# Editing a nanobody against a cupin domain protein

Our target, a putative cupin domain-containing protein from a viral metagenome: MKFEKIHEDNRGEIYLVLDALREGRELTLFTTRNGYARGGCIHRKSGESCVVIKGEIKYWIGDNTPIIMSRGDTCYIEAGVPHYFVALTDETVVMEWGALPEEKKEKYPPSRFIVDIINKRRSGIR

Our starting nanobody: QVQLVESGGGVVQTGDSLMLSCTVSGHISLDNIMGWFRQTPRKQREFVAAIDLQFGITIYGNSVKGRFTVSRDNAKNMVYLRMNSLKPEDTAVYFCAVNNAEDLKYYLVKSYAYWGQGTQVTVSS

The site is a largely helical stretch of the target, with a nonpolar face (P109, P110, F113, I114, I117, I118) ending at the basic K120 and R121. The binder covers that face with I33 from CDR1, I57 and I59 from CDR2, and L104 and Y106 from CDR3. Its D31 and D52 form salt bridges with R121, and its F55 lies across K120, R121 and R126.

Every structure and outcome here comes from computation, not experiment. Numbering runs sequentially along each chain, without an antibody scheme. Edits are always on the binder, and each mutant is made from and compared with the reference, our best design so far.

## L to V at position 104

Put simply, L to V at position 104 makes the binder stick less tightly in the prediction. The leucine rests on the target's I114, I117 and I118, while the mutant has no reliable pose. Valine is shorter and may fail to reach this nonpolar patch.

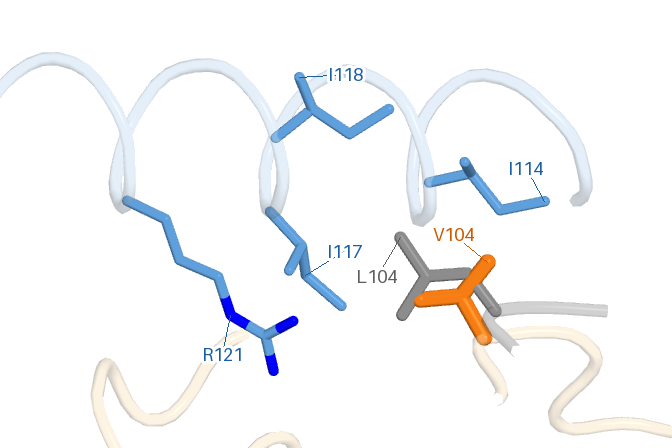
L to V at position 104 near I114, I117 and I118, with the old side chain gray, the new one orange and target residues blue. Only one of the repeated predictions is pictured each time, with dashes for its possible hydrogen bonds; the text counts only contacts that most of the models share.

## Q to Y at position 54, T to S at position 58

The binder bearing Q to Y at position 54 and T to S at position 58 is predicted to engage the target less tightly. These CDR2 positions only graze the target's R121 and F113, respectively. The mutant cannot be placed with confidence, and such light contacts don't explain why.

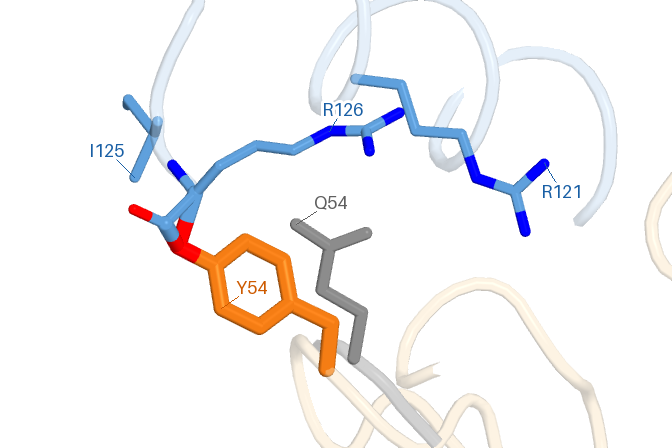
Q to Y at position 54, with target residues R121, I125 and R126.

## D to K at position 52, I to V at position 57

Given D to K at position 52 and I to V at position 57, the binder is expected to bind far worse. No dependable pose emerges. Lysine may repel the target's R121, which aspartate attracts, and valine offers less surface to F113, D116, I117 and K120. Either could be responsible.

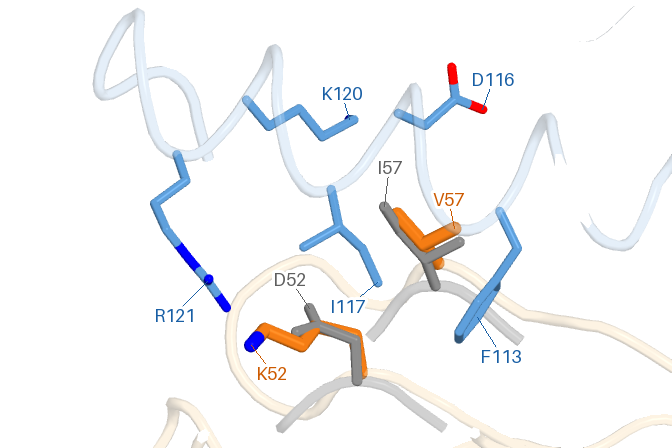
D to K at position 52 and I to V at position 57, with target residues F113, I117, K120 and R121.

## D to E at position 31

Bottom line on D to E at position 31: predicted binding is about the same. Glutamate keeps the packing and backbone hydrogen bond with the target's R121 but loses the salt bridge, which suggests that this charge pair is dispensable.

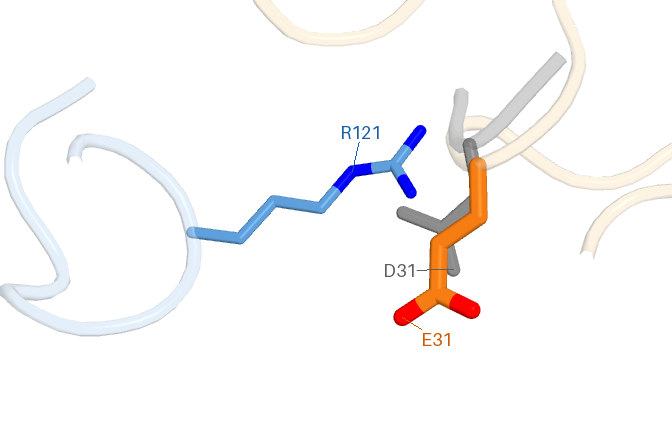
D to E at position 31, beside the target's R121.

## T to N at position 58

A quick look at T to N at position 58: it seems neutral for predicted binding. Both side chains merely brush the target's F113, so there is probably little to gain or lose.

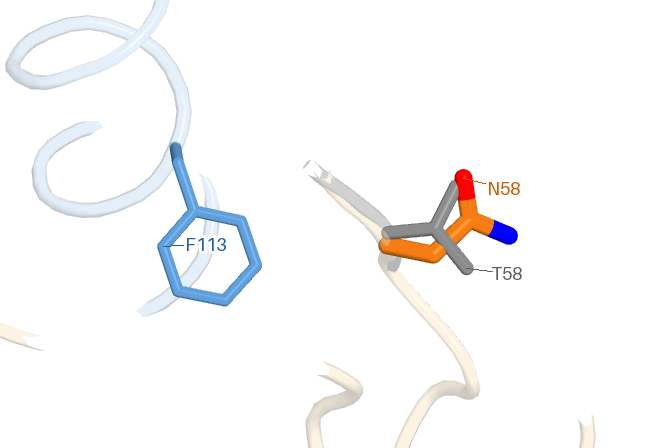
T to N at position 58, beside the target's F113.

## D to N at position 31, F to G at position 55

Put simply, D to N at position 31 with F to G at position 55 leaves the modelled grip much as before. N31 keeps only the backbone hydrogen bond to the target's R121. Glycine gives up the ring's packing but gains a backbone hydrogen bond to K120, and the binder's I33 trades F113 for I117. Gains and losses may cancel.

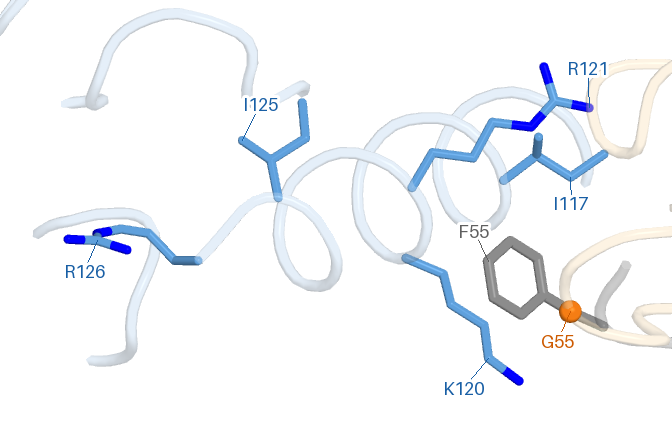
F to G at position 55, with target residues K120, R121 and R126.

## D to T at position 52

The binder bearing D to T at position 52 is predicted to engage about as tightly as the reference. Threonine loses the salt bridge to the target's R121, keeps I117 and adds F113, perhaps in compensation. Nearby, the binder's F55 lets go of R126, and I57 of I117.

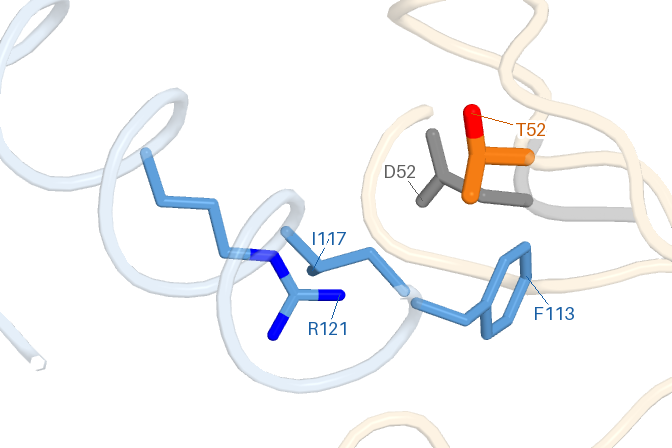
D to T at position 52, with target residues F113, I117 and R121.

## D to Q at position 31, I to Y at position 59

Given D to Q at position 31 and I to Y at position 59, the binder is expected to bind worse. Its placement becomes uncertain. Position 31 has already tolerated losing its charge, so tyrosine may be crowding the target's P109 and F113, where isoleucine fits. The pair cannot prove it.

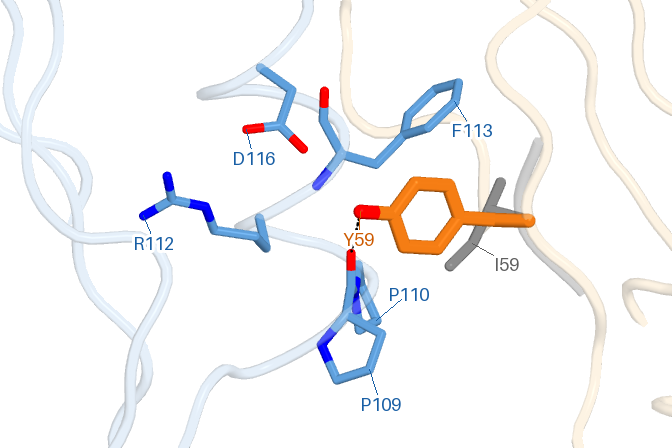
I to Y at position 59, with target residues P109, P110 and F113.

## D to N at position 31, Y to T at position 106

Bottom line on D to N at position 31 with Y to T at position 106: improved predicted binding. Asparagine holds the target's R121 through packing and the backbone, without a salt bridge. The smaller threonine keeps F113 and releases P110, while the binder's F55 leaves R126. These losses don't explain the gain, and neither edit is isolated. Both enter the reference.

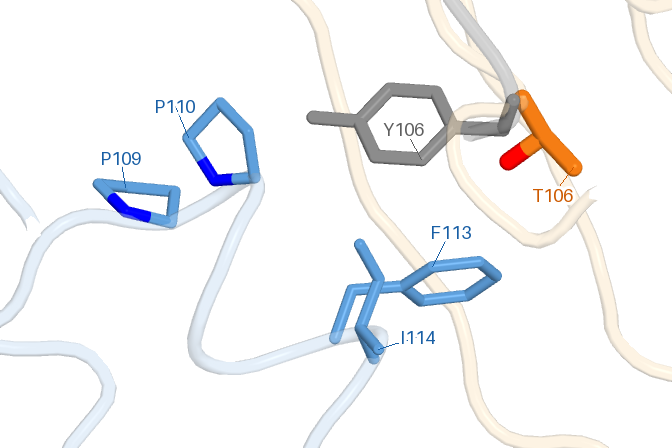
Y to T at position 106, with target residues P109, P110, F113 and I114.

## D to E at position 52, T to V at position 58

A quick look at D to E at position 52 with T to V at position 58: the pair seems to help predicted binding. Position 52 still lies against the target's I117, and position 58 still skims F113. Glutamate's longer reach may suit nearby R121, though no new contact shows this. We carry both edits forward.

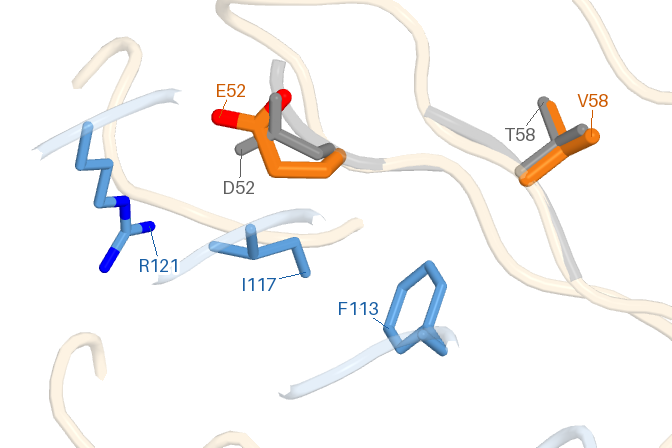
D to E at position 52 and T to V at position 58, with target residues F113, I117 and R121.

## E to L at position 52, Y to L at position 107

Put simply, E to L at position 52 with Y to L at position 107 makes the predicted grip far weaker. The original residues meet the target's I117 and P110, respectively, but the mutant finds no convincing pose. Leucine removes a polar group at both positions, and we cannot say which matters.

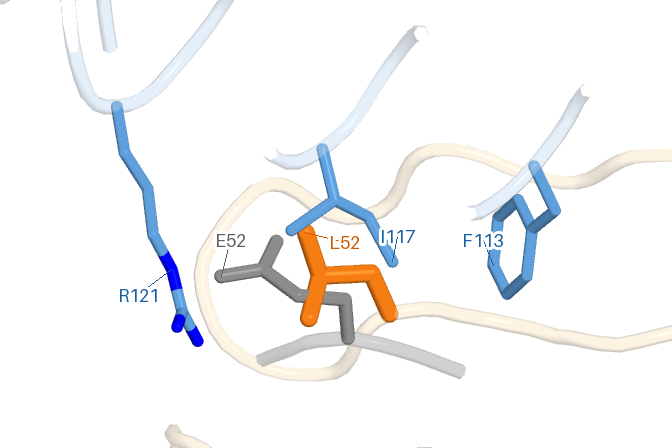
E to L at position 52, with target residues F113, I117 and R121.

## I to V at position 59

The binder bearing I to V at position 59 is predicted to engage about as tightly as the reference. Valine loses the target's P110 but keeps P109 and F113, and the binder's E52 picks up F113. A smaller branched side chain apparently suffices.

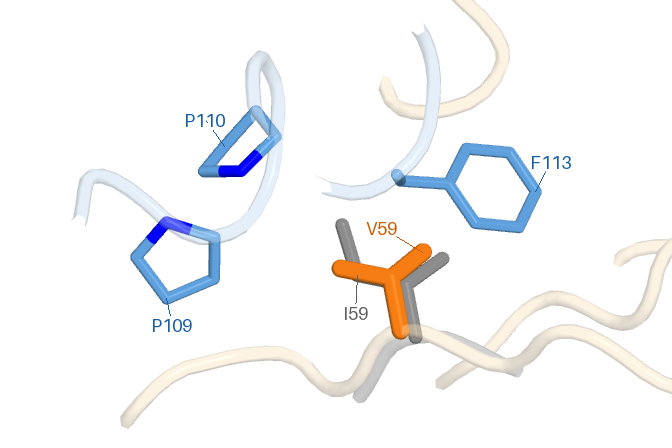
I to V at position 59, with target residues P109, P110 and F113.

## N to W at position 31, V to A at position 58

Given N to W at position 31 and V to A at position 58, the binder is expected to bind worse. Tryptophan keeps the packing and backbone hydrogen bond with the target's R121, and alanine still grazes F113. The contacts leave this decline unexplained.

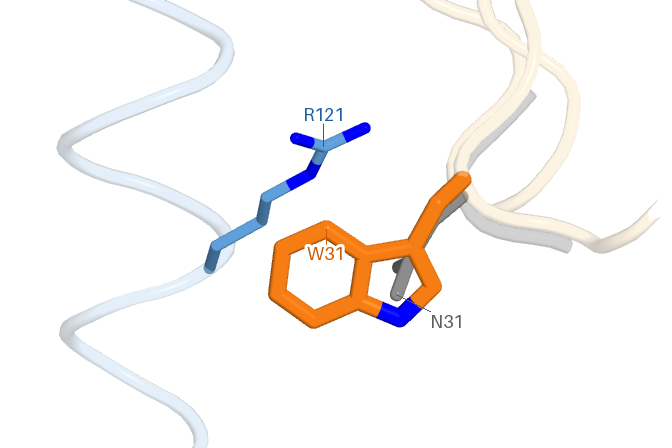
N to W at position 31, beside the target's R121.

## E to N at position 52, I to Q at position 57

Bottom line on E to N at position 52 with I to Q at position 57: much poorer predicted binding. Asparagine stays on the target's I117. Glutamine loses I117 and sets a polar amide near F113, D116 and K120. Since uncharged threonine was tolerated at 52, position 57 is the likelier cause, though that is an inference.

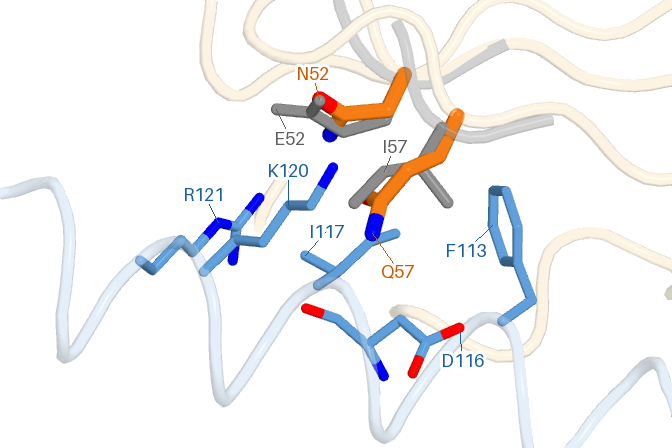
E to N at position 52 and I to Q at position 57, with target residues F113, D116, I117 and K120.

## Y to D at position 107

A quick look at Y to D at position 107: it seems to help predicted binding. Aspartate keeps the target's P110 and adds packing and a hydrogen bond with Y108.

The pose shifts too. The binder's L104 gains a backbone hydrogen bond to W60, Q54 hydrogen-bonds to R121, and I33 reaches I117. Meanwhile I57 leaves D116 and I117, and I59 leaves P110. A small polar residue may let CDR3 settle differently, with the benefit spread across the interface. This mutant becomes the reference.

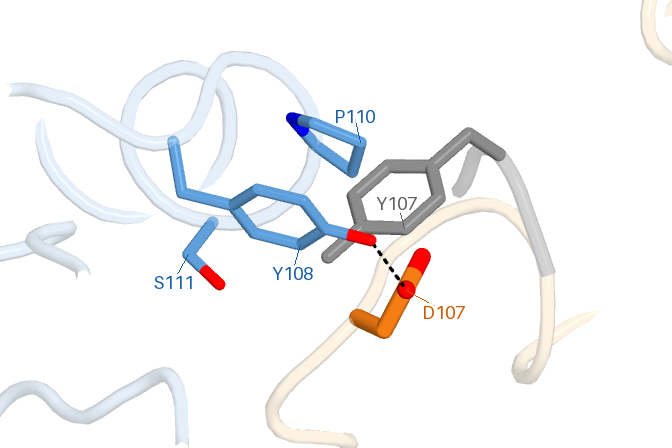
Y to D at position 107, with the old binder laid onto the new pose beside target residues Y108, P110 and S111.

## V to T at position 58, V to L at position 109

Put simply, V to T at position 58 with V to L at position 109 leaves predicted binding about where it was. Position 58 remains at the fringe of the target's F113. Leucine makes fuller contact with P110, but the binder's D107 loses its own, perhaps an even trade.

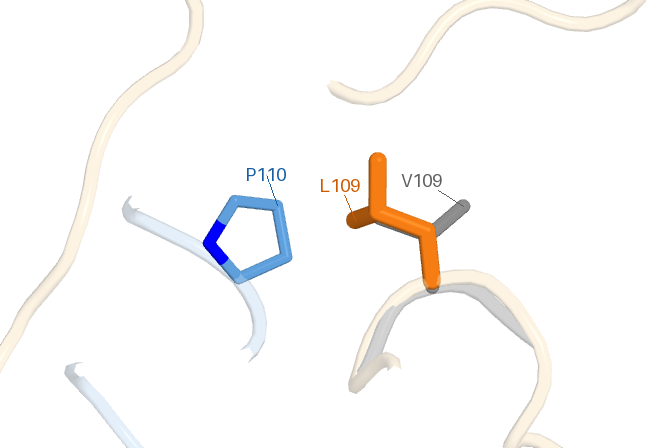
V to L at position 109, beside the target's P110.

## What this target wants

The best design overall carries N31, E52, V58, T106 and D107, and is predicted to bind far better than the start, with a confidently modelled interface.

Its sequence: QVQLVESGGGVVQTGDSLMLSCTVSGHISLNNIMGWFRQTPRKQREFVAAIELQFGIVIYGNSVKGRFTVSRDNAKNMVYLRMNSLKPEDTAVYFCAVNNAEDLKTDLVKSYAYWGQGTQVTVSS

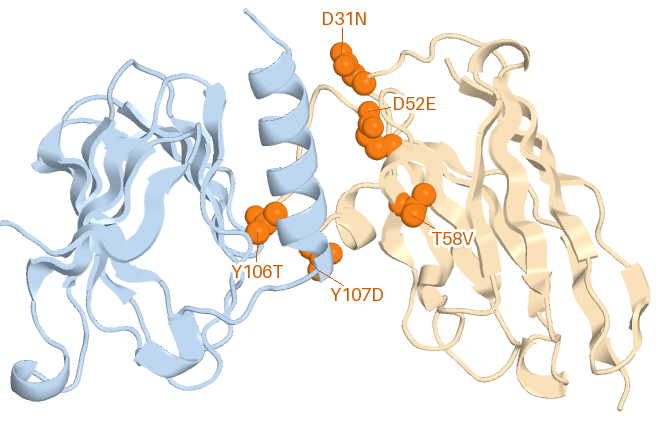
The final complex, with the target pale blue, the binder pale orange and side chains that differ from the start as orange spheres.

The predictions favor nonpolar cover for the target's helical face. The binder's I33, I57, I59 and L108 gather around F113, with I33 also on I117 and L108 on P110 and I114. Isoleucine is the safest choice at 57, while 59 also accepts valine.

Around the target's R121, they favor polar partners: backbone hydrogen bonds from the binder's L30 and N31, a hydrogen bond from Q54, and a salt bridge from E52 in the final model. Charge appears optional at 31, and threonine can replace aspartate at 52.

In CDR3, they favor leucine at 104 and small polar residues at 106 and 107. In the final pose, L104 rests on the target's W60, T106 nestles among W60, G62, P82 and Y84, and D107 hydrogen-bonds to Y108. The binder's K105 backbone bonds to Y84, and K110 forms a salt bridge with D63.

The clearest thing to avoid is shortening L104 to valine, at least in the starting pose. The largest predicted losses come with lysine, leucine or asparagine at 52, valine or glutamine at 57, and leucine at 107. All arrive in pairs, so treat each as a suspect whose own cost is unknown.